The binder covers a patch of a ParE-like toxin domain from Actinomycetota, part of a type II toxin-antitoxin system. Helices and a strand form this surface, which mixes hydrophobic side chains with charged ones.

The target sequence is: MEYQLKFHPAAAKDLFKLAKNSKALGQIIIDNHLPKIVGDPLNAGRRKKGDLSHIFGYNFNYQRVSYRILYQVENDTVRIIALGVHDVAYKKAKKRREQ

The starting design, a 90-residue minibinder with three helices, is: NEYKRMKAQVKERLGQVMAKAREVAARYQASGGKDEALRERLIHVFRAVQAYFVVLEEVSKYAGIDLAELEAIRRRVEGLKRDVEALLAQ

Predicted starting complex, target first:
């Protein structure tokens, strides 16, 4: 199944803030991690529980920092809703899910 | 302006990379589809091109990409183009 990739407007800003701080991080997210998510969104990330029960979390490490990409899957669409370091991404996704 | 021209050029180049990748995929299928490493590289290219299109379409709309960031994207797209051209030469 081929998935469409979309961004919540605030998640688009998250991506560019990370990329401005590290061009290599921005490149790896776009070249590697987003392709992995869109290729197999139900398995690339883990379905979250509790407050985030409708959200998947994809984790990766870069230069010893743990990053998360949080996304929703509806029909054939993957919608990126938050990106950032572990706790920050979680809090952003919780707020943006209700938006 | 210079930003709009560069954005249009990068989108056009992504389209060219996609067309070349489709050509490689057609040759791969015609050859029997046995080279798993080539198949994996092709799938990666298609997904990366998709991700860059979305970044240019969706992310630039909301994040306010400047010329330096757009130039960085252009350089990455040129890298993808070289990768696909190398696959065509095999």
């Amino acid at each position: 199944m081929e998935y469409q990739l979309k961004f919540h407007p605030a998640a688009a800003k998250d991506l560019f803030k990370l990329a401005k701080n590290s061009k290599a991080l921005g490149q790896i997210i776009i070249d590697n991690h987003l392709p992995k998510i869109v290729g197999d969104p139900l398995n690339a990330g883990r379905r979250k529980k509790g407050d985030l029960s409708h959200i998947f979390g994809y984790n990766f490490n870069y230069q010893r920092v743990s990053y998360r990409i949080l996304y929703q899957v509806e029909n054939d669409t993957v919608r990126i809703i938050a990106l950032g370091v572990h706790d920050v991404a979680y809090k952003k996704a919780k707020k943006r899910r209700e938006q | 302006n210079e930003y709009k021209r560069m954005k249009a050029q990068v989108k056009e180049r992504l389209g060219q990379v996609m067309a070349k990748a489709r050509e490689v995929a057609a040759r791969y299928q015609a050859s029997g589809g046995k080279d798993e490493a080539l198949r994996e590289r092709l799938i990666h290219v298609f997904r990366a091109v998709q991700a860059y299109f979305v970044v240019l379409e969706e992310v630039s709309k909301y994040a306010g990409i400047d010329l330096a960031e757009l130039e960085a994207i252009r350089r990455r797209v040129e890298g993808l183009k070289r990768d696909v051209e190398a696959l065509l030469a095999q």

Every structure and effect on binding here comes from a prediction model, so each is presumably a reasonable guess, and none is a measurement. At the start, the binder's second helix makes most of the contacts. Each mutant is made from the current lead and compared with it. Residues belong to the binder unless assigned to the target.

What happens with Arg47 to Leu, Val54 to Ile and Glu58 to Leu, all in the second helix?

Prediction: The mutant ranks far lower. Arg47 lies against the target's Pro35 and Gly39, Val54 meets its Leu5 and Phe7, and Glu58 has no steady partner. After the change, the binder cannot be placed reliably. Extra hydrophobic bulk is evidently not enough, though no single mutation can be blamed.

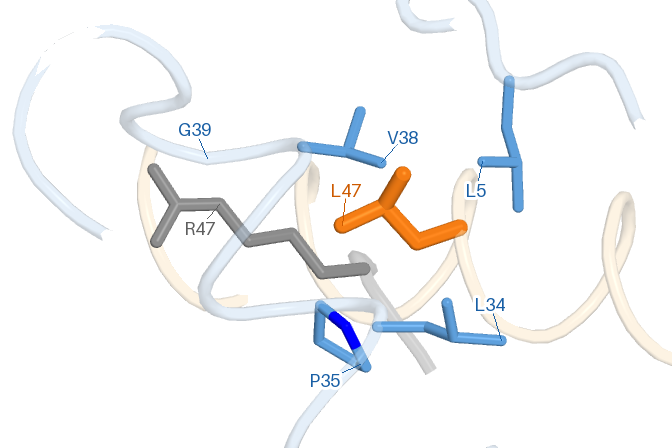
Arg47 to Leu near the target's Pro35, Val38 and Gly39, with the old side chain gray, the new one orange and target residues blue. Throughout, dashed lines are the polar contacts of just the one model drawn; the text follows the consensus of the predictions, so the two can differ.

How about Asp35 to Ser in a loop, with Ala51 to Leu in the second helix?

Prediction: This pair ranks far higher and becomes the current lead. Residue 35 has no steady target contact in either form. Ala51 only grazes the target, whereas leucine nestles against its Leu5, Leu34 and Pro35. Filling that hydrophobic hollow is the likelier explanation, although neither mutation is tested alone.

The binder also shifts. In the first helix, Glu2 gains a salt bridge to the target's Lys20, and Met6 reaches its Phe16. In exchange, Gln50, Val54 and Val59 lose their respective contacts with the target's Tyr3 backbone, Leu5 and Phe7.

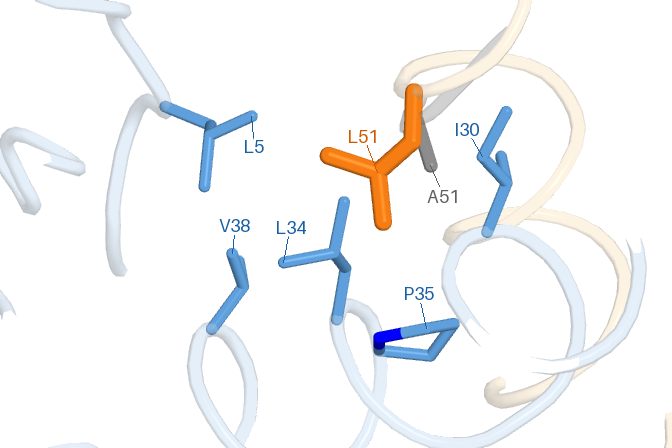
Ala51 to Leu among the target's Leu5, Ile30, Leu34, Pro35 and Val38.

What does Arg13 to Tyr do in the first helix?

Prediction: It ranks far worse. Arg13 forms a salt bridge with the target's Asp31, and with tyrosine no dependable binding position emerges. A neutral ring cannot replace that charge pairing, which probably helps anchor the helix.

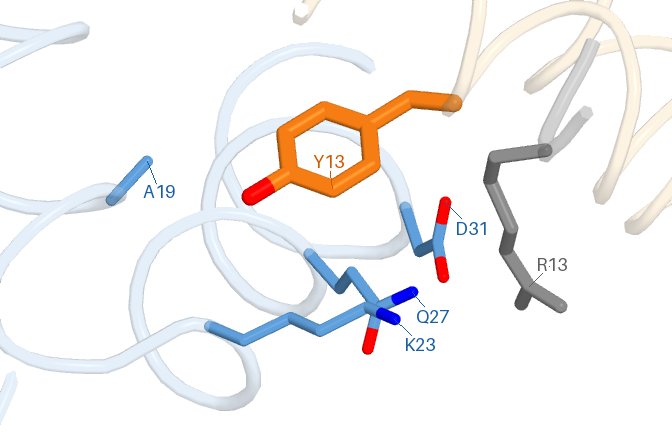
Arg13 to Tyr beside the target's Lys23, Gln27 and Asp31.

Where do Glu2 to Arg, Arg13 to Phe and Tyr62 to Arg leave the design?

Prediction: Together they rank far lower. Arg2 puts a positive charge near the target's Lys20, replacing attraction with likely repulsion. Phe13 rests against the target's Lys23 and Gln27 but offers no salt bridge to its Asp31. Arg62 keeps the tyrosine's contact with the target's Phe16 and loses the one with its Lys13. Any of these could contribute.

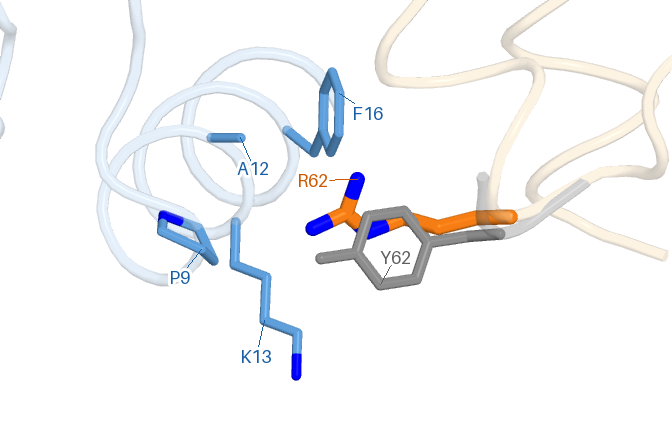
Tyr62 to Arg near the target's Pro9, Ala12, Lys13 and Phe16.

What if the only mutation is Glu2 to Gln?

Prediction: The design ranks far worse. Glutamine is about the size of glutamate but uncharged, and it makes no steady contact with the target's Lys20. The binder shifts, regaining some starting contacts while Met6 leaves the target's Phe16 and both Arg13 and His44 lose their bonds to its Asp31. The negative charge seems to help hold the whole arrangement.

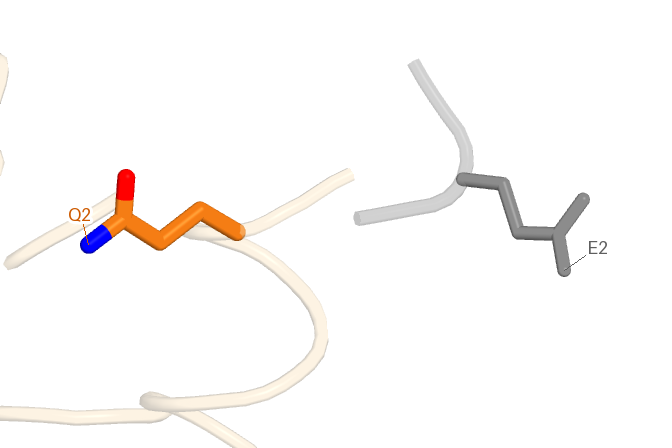
Glu2 to Gln, with the old binder laid onto the new pose and no target residue close enough to draw.

How do Tyr52 to Phe and Tyr62 to Val fare in the second helix?

Prediction: They rank far lower, and the model finds no convincing complex. Tyr52 touches the target's Ile30 and hydrogen-bonds to its Asp31, but phenylalanine lacks the hydroxyl group. Tyr62 covers the target's Lys13 and Phe16, a span probably too wide for valine. The two losses cannot be separated.

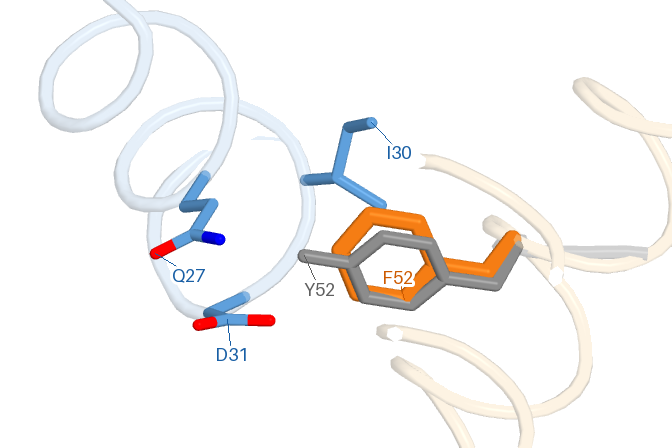
Tyr52 to Phe, laid onto the earlier pose, near the target's Gln27, Ile30 and Asp31.

What comes of Arg47 to Tyr, Val55 to Ser and Glu58 to Arg?

Prediction: This combination ranks far worse, with no trustworthy placement. In the current lead, Arg47 lies over the target's Pro35 and Gly39, Val55 sits among its Phe7, Leu15 and Ile30, and Glu58 touches its Phe7 and Ala12. Polar serine in a hydrophobic cluster is one plausible cause, but the new ring or reversed charge could also matter.

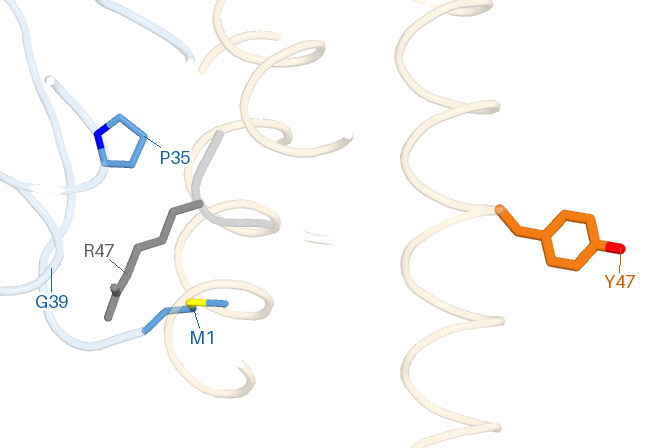
Arg47 to Tyr, laid onto the earlier pose, near the target's Met1, Pro35 and Gly39.

And Glu2 to Arg by itself?

Prediction: Alone, it ranks far lower. The glutamate's salt bridge to the target's Lys20 becomes impossible, and the binder's position is left uncertain. Together with the glutamine result, this suggests that the site needs a negative charge.

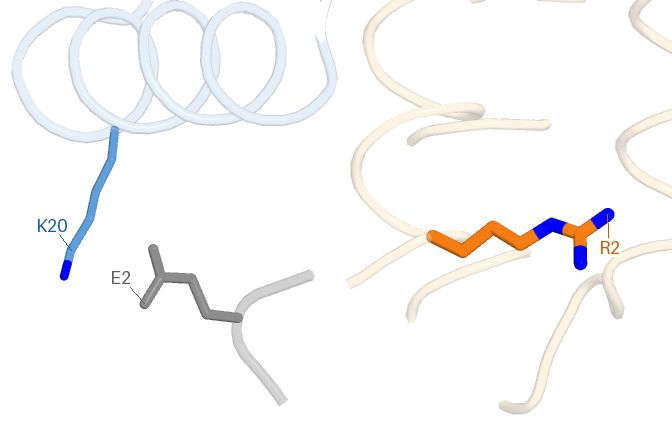
Glu2 to Arg, laid onto the earlier pose, beside the target's Lys20.

What is the effect of Phe46 to Val, Val55 to Ile and Val59 to Phe, all in the second helix?

Prediction: The trio ranks far worse. Residue 46 loses a faint contact with the target's Met1. Ile55 keeps the target's Phe7 and Ile30 but loses its Leu15, while Phe59 meets its Phe16 as valine does. Elsewhere, Glu2 loses its salt bridge and His44 its contacts with the target's Asp31 and Asn32. Larger side chains may disturb a close fit.

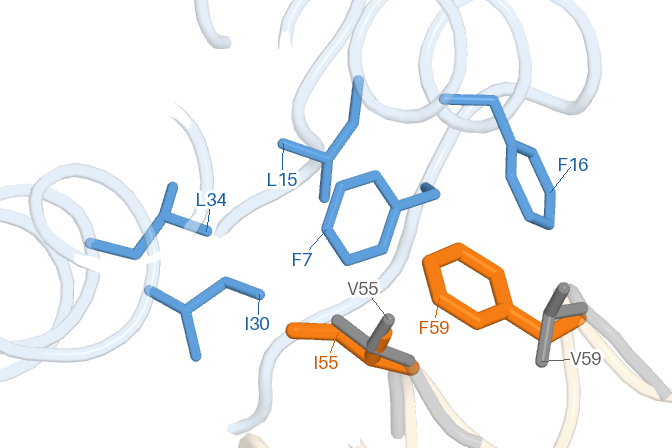
Val55 to Ile and Val59 to Phe by the target's Phe7, Leu15, Phe16 and Ile30.

How does Val17 to Arg, in the first helix, compare?

Prediction: It ranks higher and takes over as the current lead. Both side chains merely brush the target's Asp31, though nearby Arg13 gains a contact with its Gln27. More positive charge near the aspartate may help, but the contacts do not clearly explain the gain.

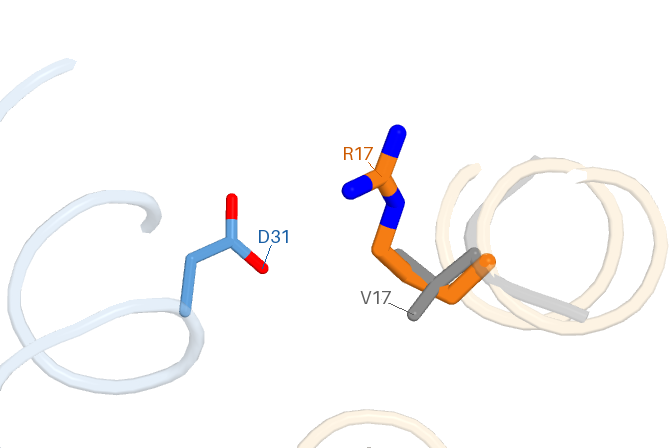
Val17 to Arg near the target's Asp31.

What follows from Arg47 to Ile with Ala48 to Tyr?

Prediction: The pair ranks far lower. Arg47 rests against the target's Gly39, and Ala48 sits just at the edge of its Ile30, Asp31 and Pro35. The mutant has no reliable docked position. Tyrosine may be too large for that space, or branched isoleucine may lack the arginine's reach.

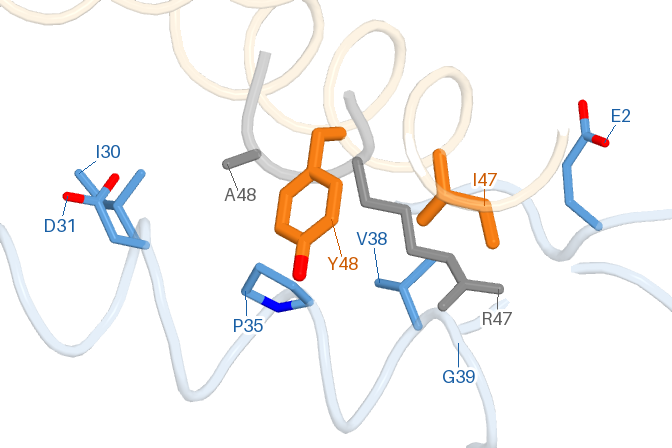
Arg47 to Ile and Ala48 to Tyr near the target's Ile30, Asp31, Pro35 and Gly39.

What about Ala21 to Leu, Glu58 to Pro and Tyr62 to Lys?

Prediction: This mutant ranks far worse, and the model cannot settle on a complex. Ala21, in the first helix, has no steady target contact. Proline may distort the second helix where Glu58 meets the target's Phe7 and Ala12. Lysine removes the ring lying against the target's Phe16 and could repel its Lys13.

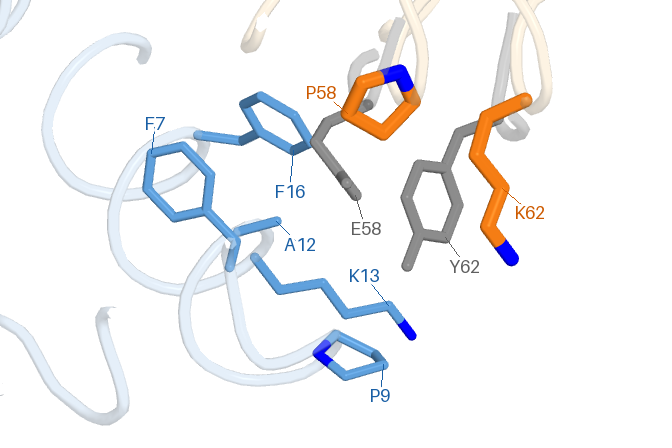
Glu58 to Pro and Tyr62 to Lys, laid onto the earlier pose, near the target's Phe7, Ala12, Lys13 and Phe16.

What does Arg13 to His bring?

Prediction: Histidine ranks far lower. It keeps contact with the target's Gln27 and hydrogen-bonds to it, but loses the salt bridge to its Asp31. Arg17 picks up that bridge without rescuing the design. A long, positive side chain seems to matter at position 13 itself.

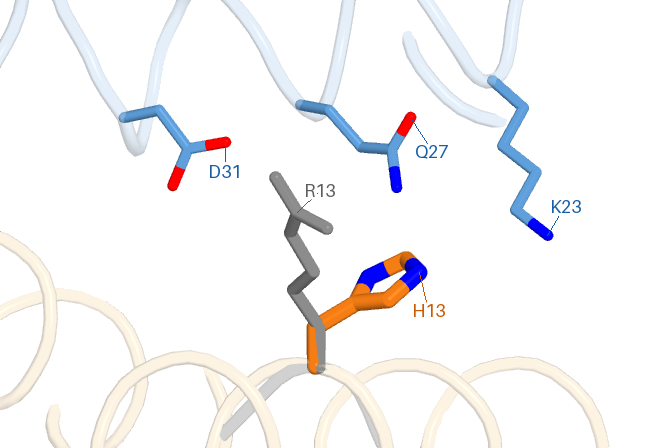
Arg13 to His beside the target's Lys23, Gln27 and Asp31.

How do Glu2 to Asp, Ala19 to Glu and Leu80 to Ala turn out?

Prediction: They rank better, and all three carry forward into the current lead. Just before this change, Glu2 touches the target's Lys20 without a steady salt bridge, while Asp2 forms one. Arg47 also regains the target's Pro35. Residues 19 and 80, in the first and third helices, have no steady target contact before or after. The salt bridge may contribute, but its share is not isolated.

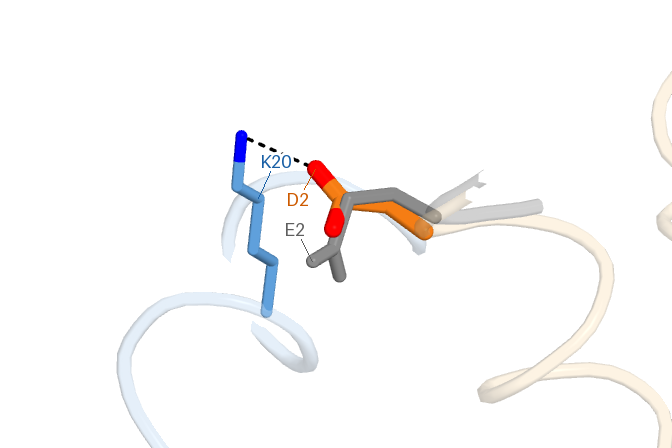
Glu2 to Asp beside the target's Lys20.

Where does Gly79 to Ala, in the third helix, land?

Prediction: It ranks about the same, so the current lead stays. Neither residue engages the target steadily. Alanine generally suits helices, and Leu51 gains a contact with the target's Val38, but no clear benefit follows.

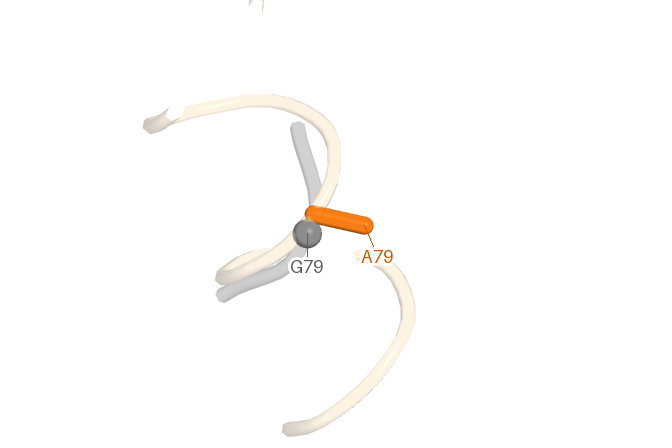
Gly79 to Ala, with no target residue close enough to draw.

What happens with Asp2 to Glu plus Ala8 to Glu?

Prediction: The mutant ranks level with the current lead and is not kept. Glu2 preserves the salt bridge to the target's Lys20, while residue 8, in the first helix, has no steady partner either way. Both acids appear to serve at position 2, which cautions against crediting aspartate alone for the earlier gain.

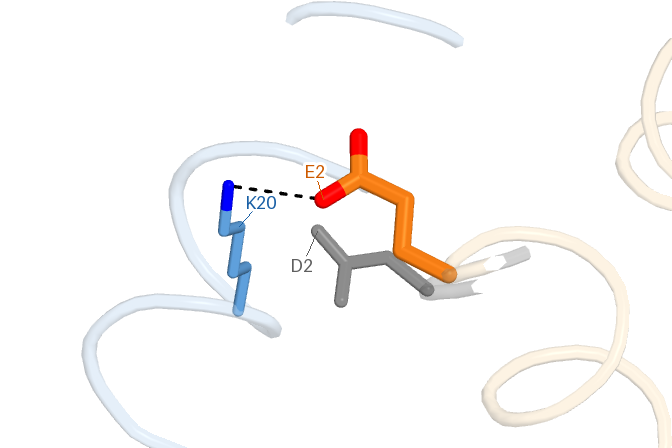
Asp2 to Glu beside the target's Lys20.

How does Lys81 to Arg fare in the third helix?

Prediction: The ranking is essentially unchanged, and lysine stays. Lys81 forms a salt bridge with the target's Glu2, whereas arginine makes no steady contact, and Leu51 again gains the target's Val38. That bridge appears dispensable.

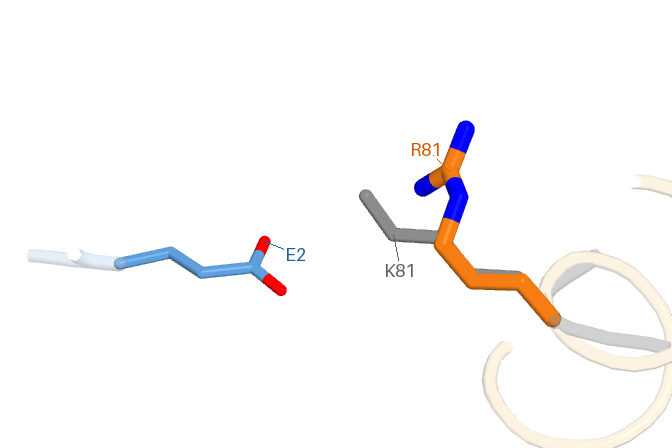
Lys81 to Arg near the target's Glu2.

The best design overall carries Glu2 to Asp, Val17 to Arg, Ala19 to Glu, Asp35 to Ser, Ala51 to Leu and Leu80 to Ala. It ranks far higher than the start, and its interface is predicted with confidence.

Its sequence is: NDYKRMKAQVKERLGQRMEKAREVAARYQASGGKSEALRERLIHVFRAVQLYFVVLEEVSKYAGIDLAELEAIRRRVEGAKRDVEALLAQ

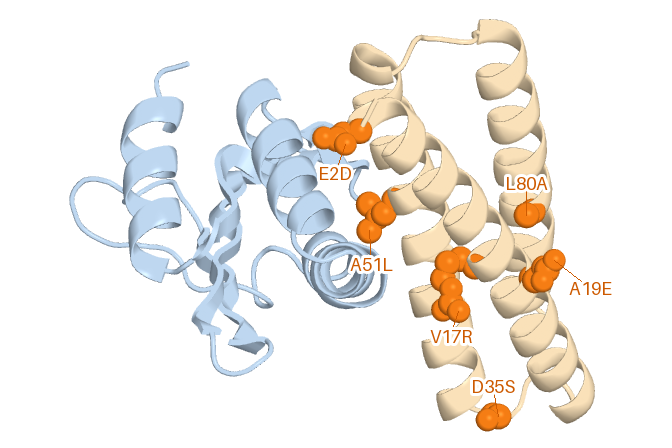
The final complex, with the target pale blue, the binder pale orange and side chains that differ from the start as orange spheres.

So what does this target want? The predictions favor a closely fitted hydrophobic center, with Leu51 against the target's Leu5, Leu34 and Pro35, and Val54 and Val55 against its Phe7. Tyr3, Met6, Val59 and Tyr62 surround the target's Phe16.

The clearest preferences concern charge: an acid at position 2 for the target's Lys20, and arginine at 13 for its Asp31. Arginine is favored at 17 too, and Tyr52 and His44 add hydrogen bonds to the same target aspartate.

The predictions argue against neutralizing or reversing the charge at 2 and against rings at 13. Replacing Arg47, Tyr52, Val55, Glu58 or Tyr62, or enlarging Ala48, Val54 or Val59, also looks risky, although those positions are tested only in combinations.